Designing a minibinder against a DUF4411 family protein

An arginine sits on a loop near the C-terminus of the target, a DUF4411 family protein from Thermocrinis ruber, beside a helix and a leucine-rich tail. The binder is a 63-residue minibinder. All structures and outcomes here are computed predictions, untested by experiment.

Target sequence: MSEIRFIVDSSTLSNFARAGYLNLLKTLFYAGLLTTSDVIEEIERGSEKYPELRTVINEQNLWLKVVDELTEEEQSLIRNLRITHEEFEEGADASLLAVAKERNLVLITDDRYLKKVAEQEGVKVVGTVEILEEAINKGLIRSAEELKQIVIDMAHLARFRLKDSDLKRLGLSLDL

Starting binder: MPRYLTDEEADAIMEEMAAEVRRRGIKTWSEFYDLMEEFIDDPSIRVYPGKLLQPLRLKLLDQ

Backbone model:
């Protein structure tokens, strides 16, 4: 796939960067991964507490493409989403959804509310479990031990725990 | 910057951690993450499965 077809939220970028796996996204999305300036602003604010997030900032306009200008249609949708959804009043979610919808992109997020609204707007959503499945399919994660390392690192370093159903989907066993 | 849990640090907690796995009947990843946070409360410490899960599993089998 040579076209940019995916747009990513800030929490996903943060989770992979804080866990030490931003290069996994770089490799999977070598043709480009889109995000918004609102996402970059959230990442910049977080980088004061979590210096690992500076690795995301350093990837701007390399494999991580930042939307330069929003269209009139996108701006109108953002305003409407923020009025309709109190949860979108601040932050990057409205712009992510508007760009994903108007540009027919797949939205990468694990946020339940953003996923719900995105699907109501006809936007396809994938999350971290689908990213990890694709990494396995492409041979970037080559063993159950490597996958366990990623999952533990996300839980401990990034404070992000995959759901039990996602862990079962990935075939992970605790084996205690 | 994250650092790795050492073998010495893992050895120091292994008996007590195994005892808690048995006492609580830990079976799920969520339960394991909760236990891990109790014993390794520094979020800057990276944990290899081979330095925690594998020795823990072996300790539990050793009974």
């Amino acid at each position: 796939m040579s076209e940019i077809r995916f747009i990513v939220d800030s929490s996903t970028l943060s989770n992979f960067a804080r866990a030490g796996y931003l290069n996994l996204l770089k490799t999977l999305f070598y043709a480009g991964l889109l995000t918004t300036s609102d996402v970059i602003e959230e990442i910049e604010r977080g980088s004061e507490k979590y210096p690992e997030l500076r690795t995301v900032i350093n990837e701007q306009n390399l494999w991580l493409k930042v939307v330069d200008e929003l269209t009139e249609e996108e701006q109108s949708l953002i305003r409407n989403l923020r009025i309709t959804h109190e949860e979108f009043e601040e932050g990057a979610d409205a712009s992510l959804l508007a760009v994903a919808k108007e540009r027919n992109l797949v939205l990468i997020t694990d946020d339940r509310y953003l996923k719900k609204v995105a699907e109501q707007e006809g936007v396809k959503v994938v999350g971290t479990v689908e990213i990890l499945e694709e990494a396995i399919n492409k041979g970037l994660i080559r063993s159950a031990e490597e996958l366990k390392q990623i999952v533990i690192d996300m839980a401990h370093l990034a404070r992000f725990r995959l759901k039990d159903s996602d862990l079962k989907r990935l075939g992970l066993s605790l084996d205690l | 910057m994250p650092r790795y849990l050492t073998d010495e640090e893992a050895d120091a907690i292994m008996e007590e951690m195994a005892a808690e796995v048995r006492r609580r009947g830990i079976k799920t990843w969520s339960e394991f993450y909760d236990l891990m946070e109790e014993f390794i409360d520094d979020p800057s410490i990276r944990v290899y499965p081979g330095k925690l899960l594998q020795p823990l599993r072996l300790k539990l089998l050793d009974q």

At the outset, the binder's second helix lays Trp29, Tyr33 and Met36 against the target, while Asp34 pairs with that arginine, Arg161. Each step is compared with the template, the best design so far, and every replacement is in the binder.

Step 1. Tyrosines in place of Leu53 and Leu60 are predicted to destabilize the complex severely. These third-helix leucines rest on the target's Ile152 and Leu176, respectively. Bulkier rings may not fit there, though the variant has no reliable pose to inspect.

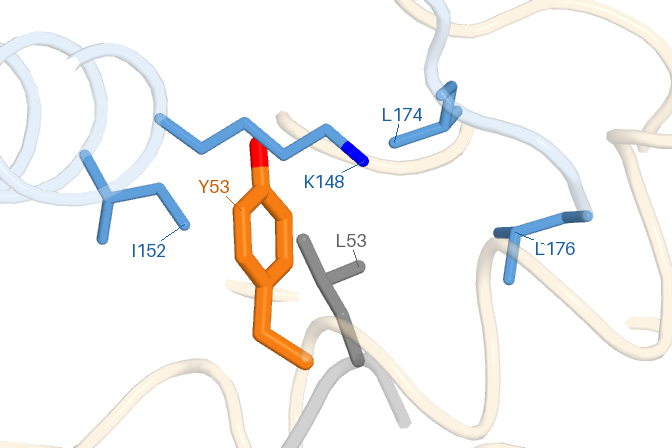
Tyrosine (orange) in place of Leu53 (gray), overlaid on the earlier pose, with target Lys148, Ile152, Leu174 and Leu176 (blue). Dashes in these pictures mark polar contacts in a single prediction; the text counts only contacts that most of the models share.

Step 2. With alanine in place of Asp34 and lysine in place of Glu37, expected affinity falls sharply. Asp34 forms the salt bridge to Arg161, and Glu37 hydrogen-bonds to the target's His156. The variant cannot be placed confidently, but losing both acids and adding a positive charge near an arginine is plausibly unfavorable.

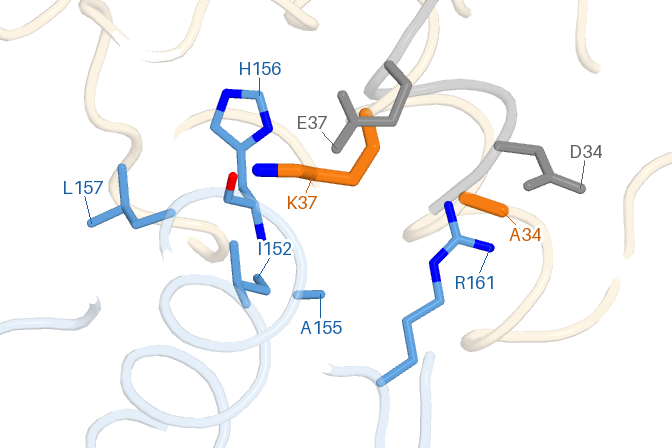
Ala34 and Lys37 overlaid on the earlier pose, near target His156 and Arg161.

Step 3. Glutamate in place of Asp34, with arginine in place of Ser44, is expected to reduce affinity. Glutamate keeps the charge facing Arg161 but reaches farther, while Ser44 has no lasting target contact to lose. The new pose is uncertain, and either replacement could be responsible.

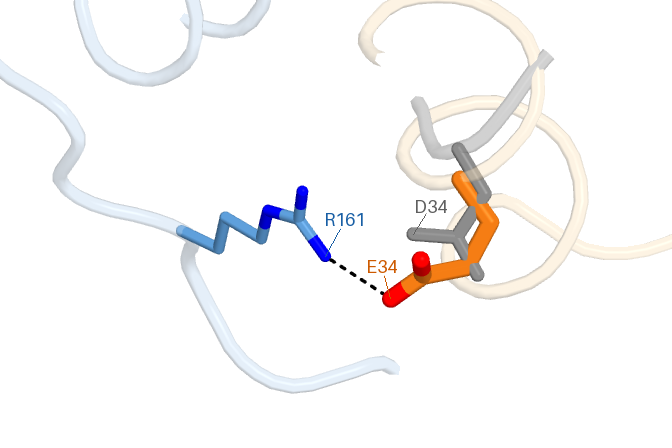
Glutamate in place of Asp34, with target Arg161.

Step 4. Valine in place of Thr28 and asparagine in place of Ile45 are predicted to destabilize the complex greatly. Both original loop residues only graze the target, Thr28 at Leu174 and Ile45 at His156 and Leu157. No dependable pose emerges, and such light contacts do not explain the loss.

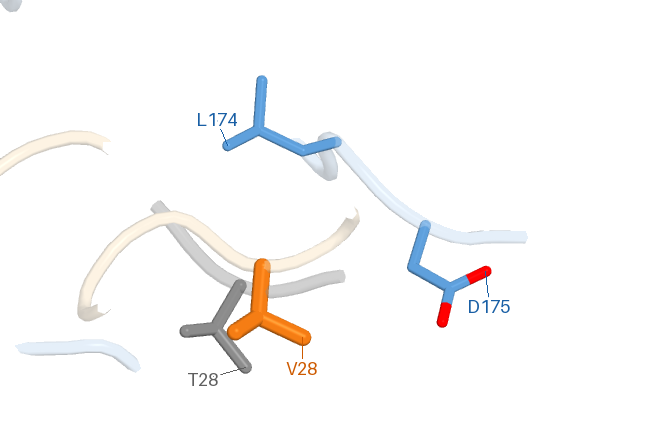
Valine in place of Thr28, with target Leu174 and Asp175.

Step 5. Phenylalanine in place of Tyr33, together with alanine in place of Pro49, is expected to enhance affinity. Tyr33 lies against the target's Ala155 and Arg161; Phe33 also reaches Val151 and Leu167, greasy neighbors that probably suit a ring without a hydroxyl. Ala49 gives up proline's contact with Ile152 but gains a backbone hydrogen bond to Gln149, perhaps through the amide hydrogen that proline lacks. The binder's Trp29 and Ser30 add backbone bonds to Asp164. Both replacements enter the template.

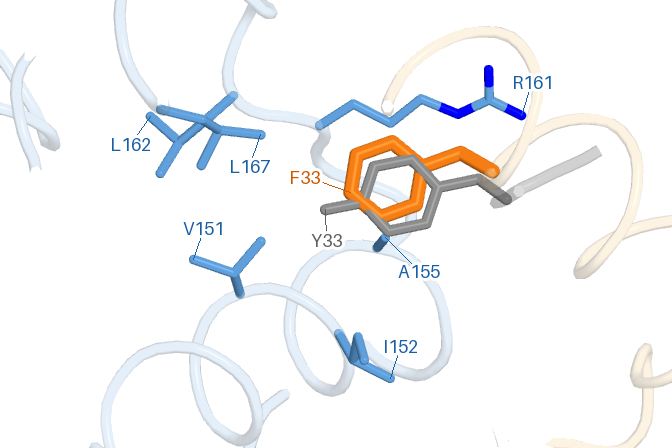
Phenylalanine in place of Tyr33, among target Val151, Ala155, Arg161 and Leu167.

Step 6. Tyrosine in place of Leu52 and lysine in place of Arg57 lower the predicted affinity. Leu52 touches the target's Ile152, whereas the tyrosine finds no steady partner, and the binder shifts. Lys57 leaves a positive charge near the target's Lys148, just as arginine does, so the lost packing may be the cost.

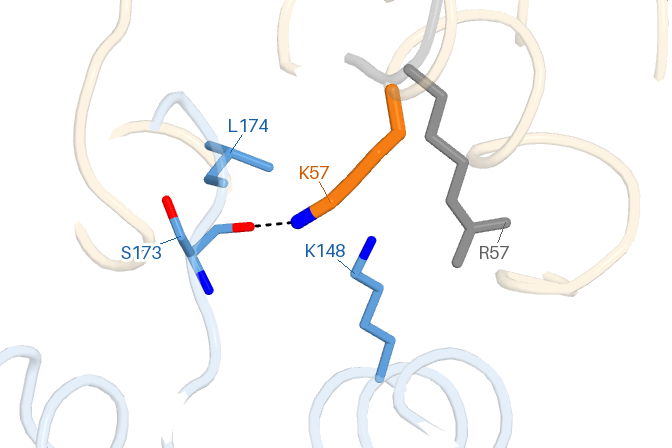
Lysine in place of Arg57 near target Lys148, with the old binder overlaid on the new pose.

Step 7. Valine in place of Asp34 and aspartate in place of Glu37 are expected to reduce affinity markedly. In the template, Asp34 pairs with Arg161 and Glu37 bridges to both Arg159 and Arg161. Valine merely brushes Arg161, and the shorter Asp37 keeps Arg161 but loses Arg159. The thinner charge network probably accounts for the drop.

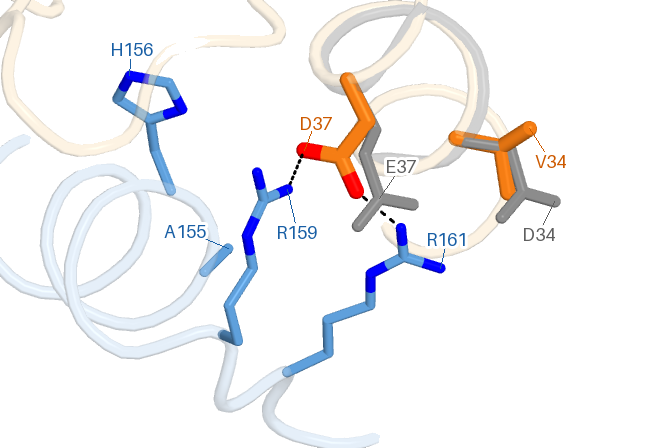
Val34 and Asp37, with target Arg159 and Arg161.

Step 8. Alanine in place of Met14 and glutamate in place of Ile45 are predicted to stabilize the complex, and both are kept. Neither new residue holds a steady target contact, and position 45 loses a backbone bond to His156. Elsewhere, the binder's Val21 meets Leu176 and Arg46 meets Leu157, so the benefit may be indirect.

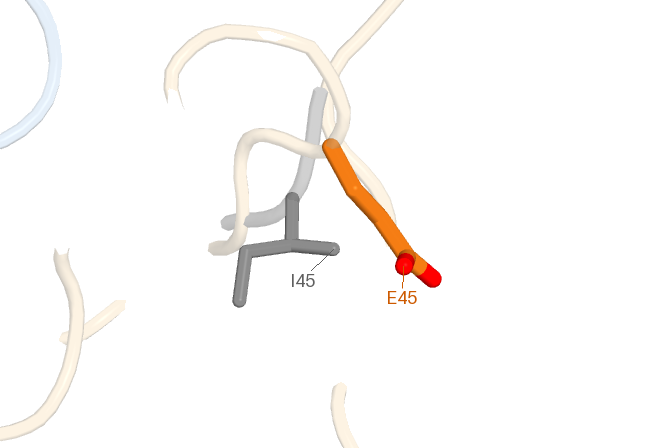
Glutamate in place of Ile45, with the old binder overlaid on the new pose and no target residue close enough to draw.

Step 9. Glutamate in place of Asp34, paired with valine in place of Met36, brings a large predicted loss of affinity. Glu34 preserves the Arg161 salt bridge. Met36 spans the target's Ile152, Ala155 and His156, but the short, branched valine reaches only His156. Lost packing is the likelier cause, although glutamate cannot be cleared.

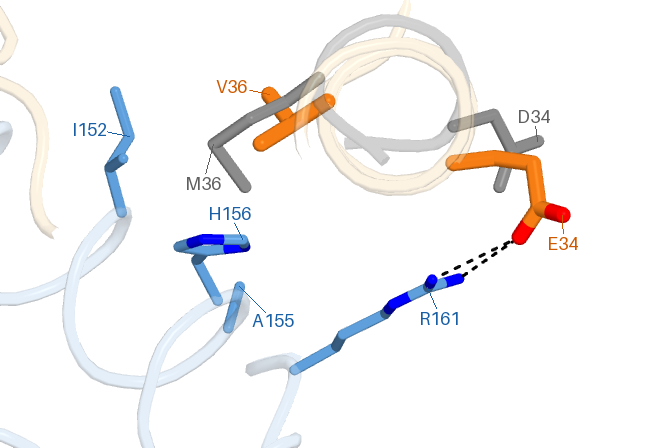
Glu34 and Val36, with target Ile152, Ala155, His156 and Arg161.

Step 10. With tyrosine in place of Phe33 and asparagine in place of Asp34, the complex is predicted to be far less stable. The pose is unreliable. Presumably the hydroxyl returns to nonpolar surroundings at the target's Val151 and Leu167, while the neutral amide cannot form a salt bridge with Arg161.

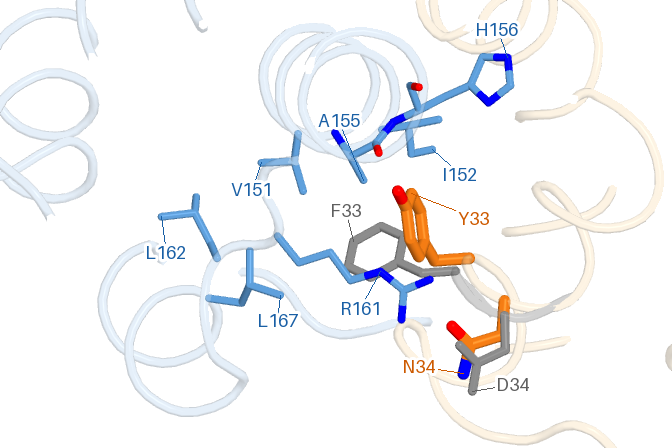
Tyr33 and Asn34 overlaid on the earlier pose, near target Val151, Arg161 and Leu167.

Step 11. Tyrosine in place of Phe33, this time with valine in place of Ala49, is expected to reduce affinity steeply. Again no pose is trustworthy. Ala49 only skims the target's Ile152 in the template, and a branched side chain may sit poorly in its helix. Tyrosine is common to this step and the previous one, though the starting design accommodates it.

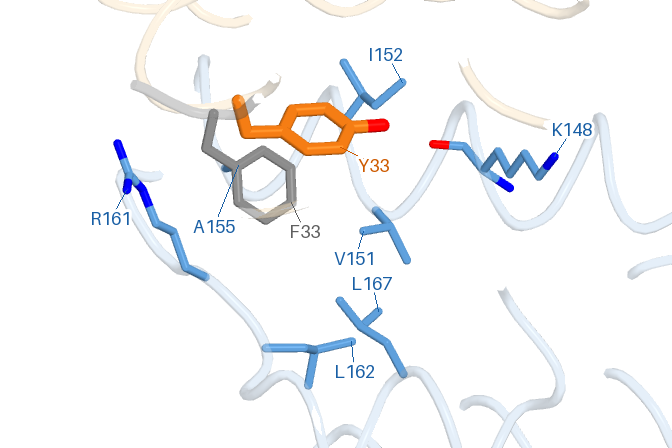
Tyrosine in place of Phe33, overlaid on the earlier pose, near target Val151, Ala155, Arg161 and Leu167.

Step 12. Aspartate in place of Tyr48 and alanine in place of Leu61 are expected to enhance affinity, giving a new template. Neither old side chain engages the target steadily at this stage, and Asp48 just grazes Gln149. The gains lie elsewhere: the binder's Trp29 reaches Val151 and hydrogen-bonds to the Leu172 backbone, and Arg57 bonds to the Asp175 backbone. A closer fit to the target's tail may be the reason.

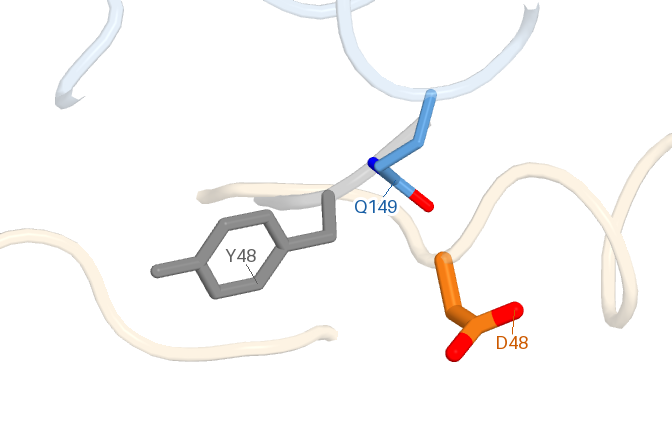
Aspartate in place of Tyr48 near target Gln149, with the old binder overlaid on the new pose.

Step 13. Isoleucine in place of Glu45 and glycine in place of Asp48 are predicted to destabilize the complex. Local contacts are unchanged: position 45 holds a backbone bond to His156, regained in the template, and position 48 brushes Gln149. However, the binder's Trp29 loses Val151 and Phe33 loses Leu167. A more flexible loop might unsettle these rings, but the cause is unclear.

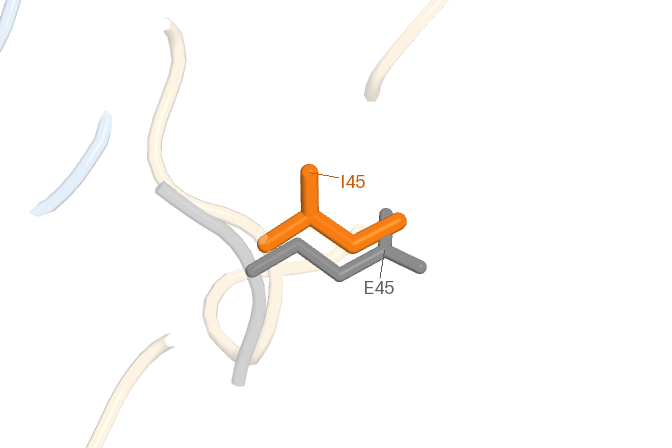
Isoleucine in place of Glu45, with no target residue close enough to draw.

Step 14. Leucines in place of Ile13 and Ile40 raise the expected affinity and are carried forward. Position 13 stays off the interface, and Leu40 keeps isoleucine's packing and backbone bond with the target's His156. The binder's Pro2 gains Leu157 while some loop contacts disappear, leaving no obvious explanation.

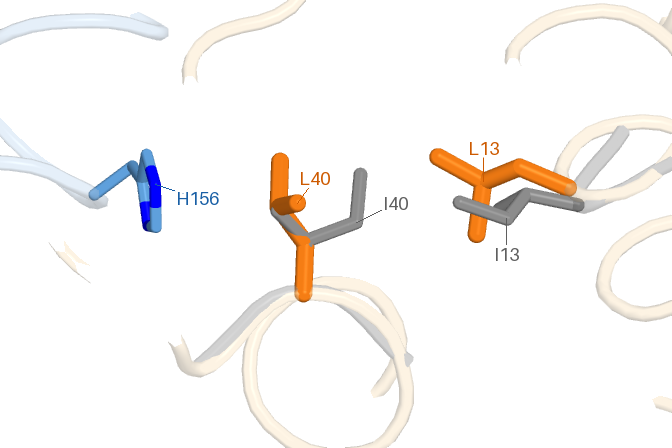
Leucines in place of Ile13 and Ile40, with target His156.

Step 15. Leucine in place of Tyr4 and tyrosine in place of Arg57 are predicted to destabilize the complex substantially. Position 4 loses a faint touch on Gln149. Tyr57 turns the like-charge encounter with the target's Lys148 into a hydrogen bond and packs on Leu176, but abandons Asp175. The binder's Glu37 also loses its bridge to Arg161, and Trp29 and Leu40 lose backbone bonds, which apparently outweighs the local gain.

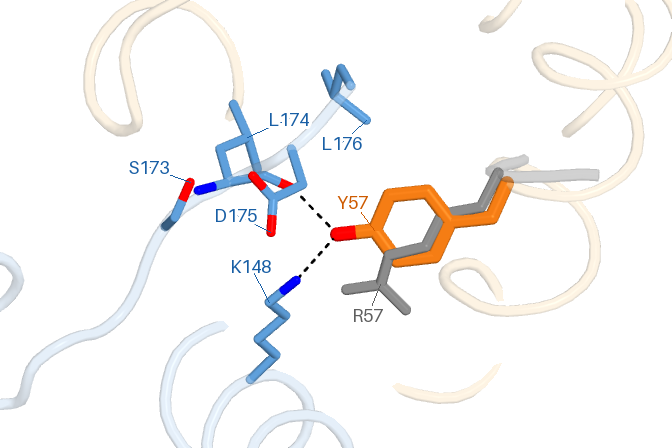
Tyrosine in place of Arg57 near target Lys148, Asp175 and Leu176, with the old binder overlaid on the new pose.

Step 16. Leucine in place of Pro43, with methionine in place of Leu56, is expected to reduce affinity considerably. Leu56 sits against the target's Leu176, which methionine hardly reaches. Leu43 loses proline's light contact with His156 and Leu157, and the binder's Asp42 loses its backbone bond to His156. Looser packing and a less rigid loop may both contribute.

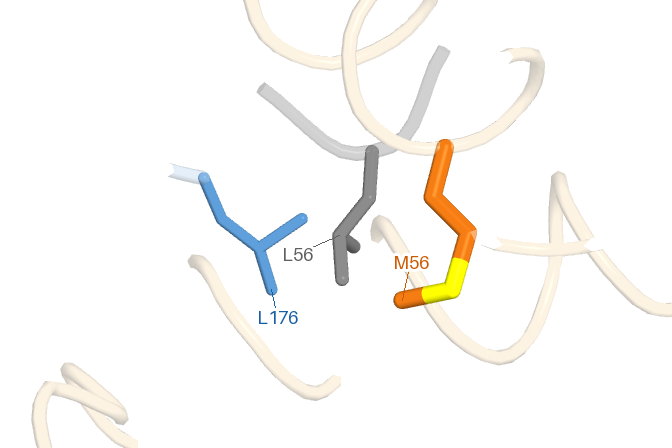
Methionine in place of Leu56, with target Leu176.

The best design is the template from step 14, carrying Leu13, Ala14, Phe33, Leu40, Glu45, Asp48, Ala49 and Ala61. Its interface is modelled with confidence, and its predicted affinity is far above the starting design's.

Final binder: MPRYLTDEEADALAEEMAAEVRRRGIKTWSEFFDLMEEFLDDPSERVDAGKLLQPLRLKLADQ

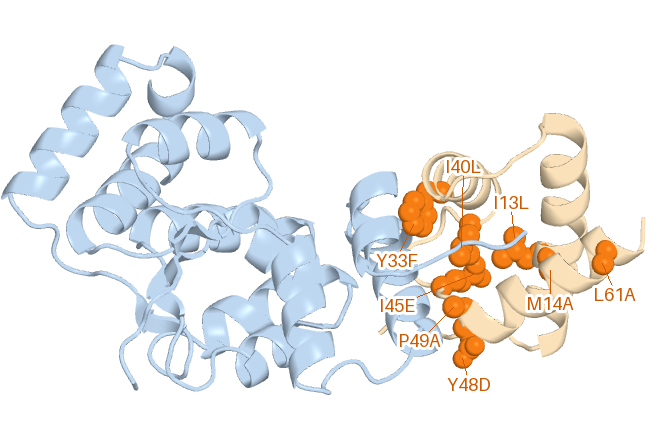
The final complex, with the target pale blue, the binder pale orange and side chains that differ from the start as orange spheres.

The predictions favor a hydrophobic center flanked by acids, though the paired replacements leave individual contributions uncertain. Binder Trp29, never varied, lies among the target's Ile152, Leu167 and tail. Position 33 appears best as phenylalanine, against Val151, Ala155 and Leu167, and position 36 as a long nonpolar side chain reaching Ile152. Asp34 and the longer Glu37 complement the target's Arg161 and Arg159.

On the binder's third helix, the models prefer a small alanine at 49 beside Gln149, leucines at 56 and 60 against Leu176, and arginine at 57 bonding to the tail's backbone. The preceding loop holds His156 largely through backbone bonds and fares well with acids at 45 and 48. The predictions argue against removing or reversing the charges at 34 and 37, shortening Met36, restoring the hydroxyl at 33, or putting tyrosines along the third helix.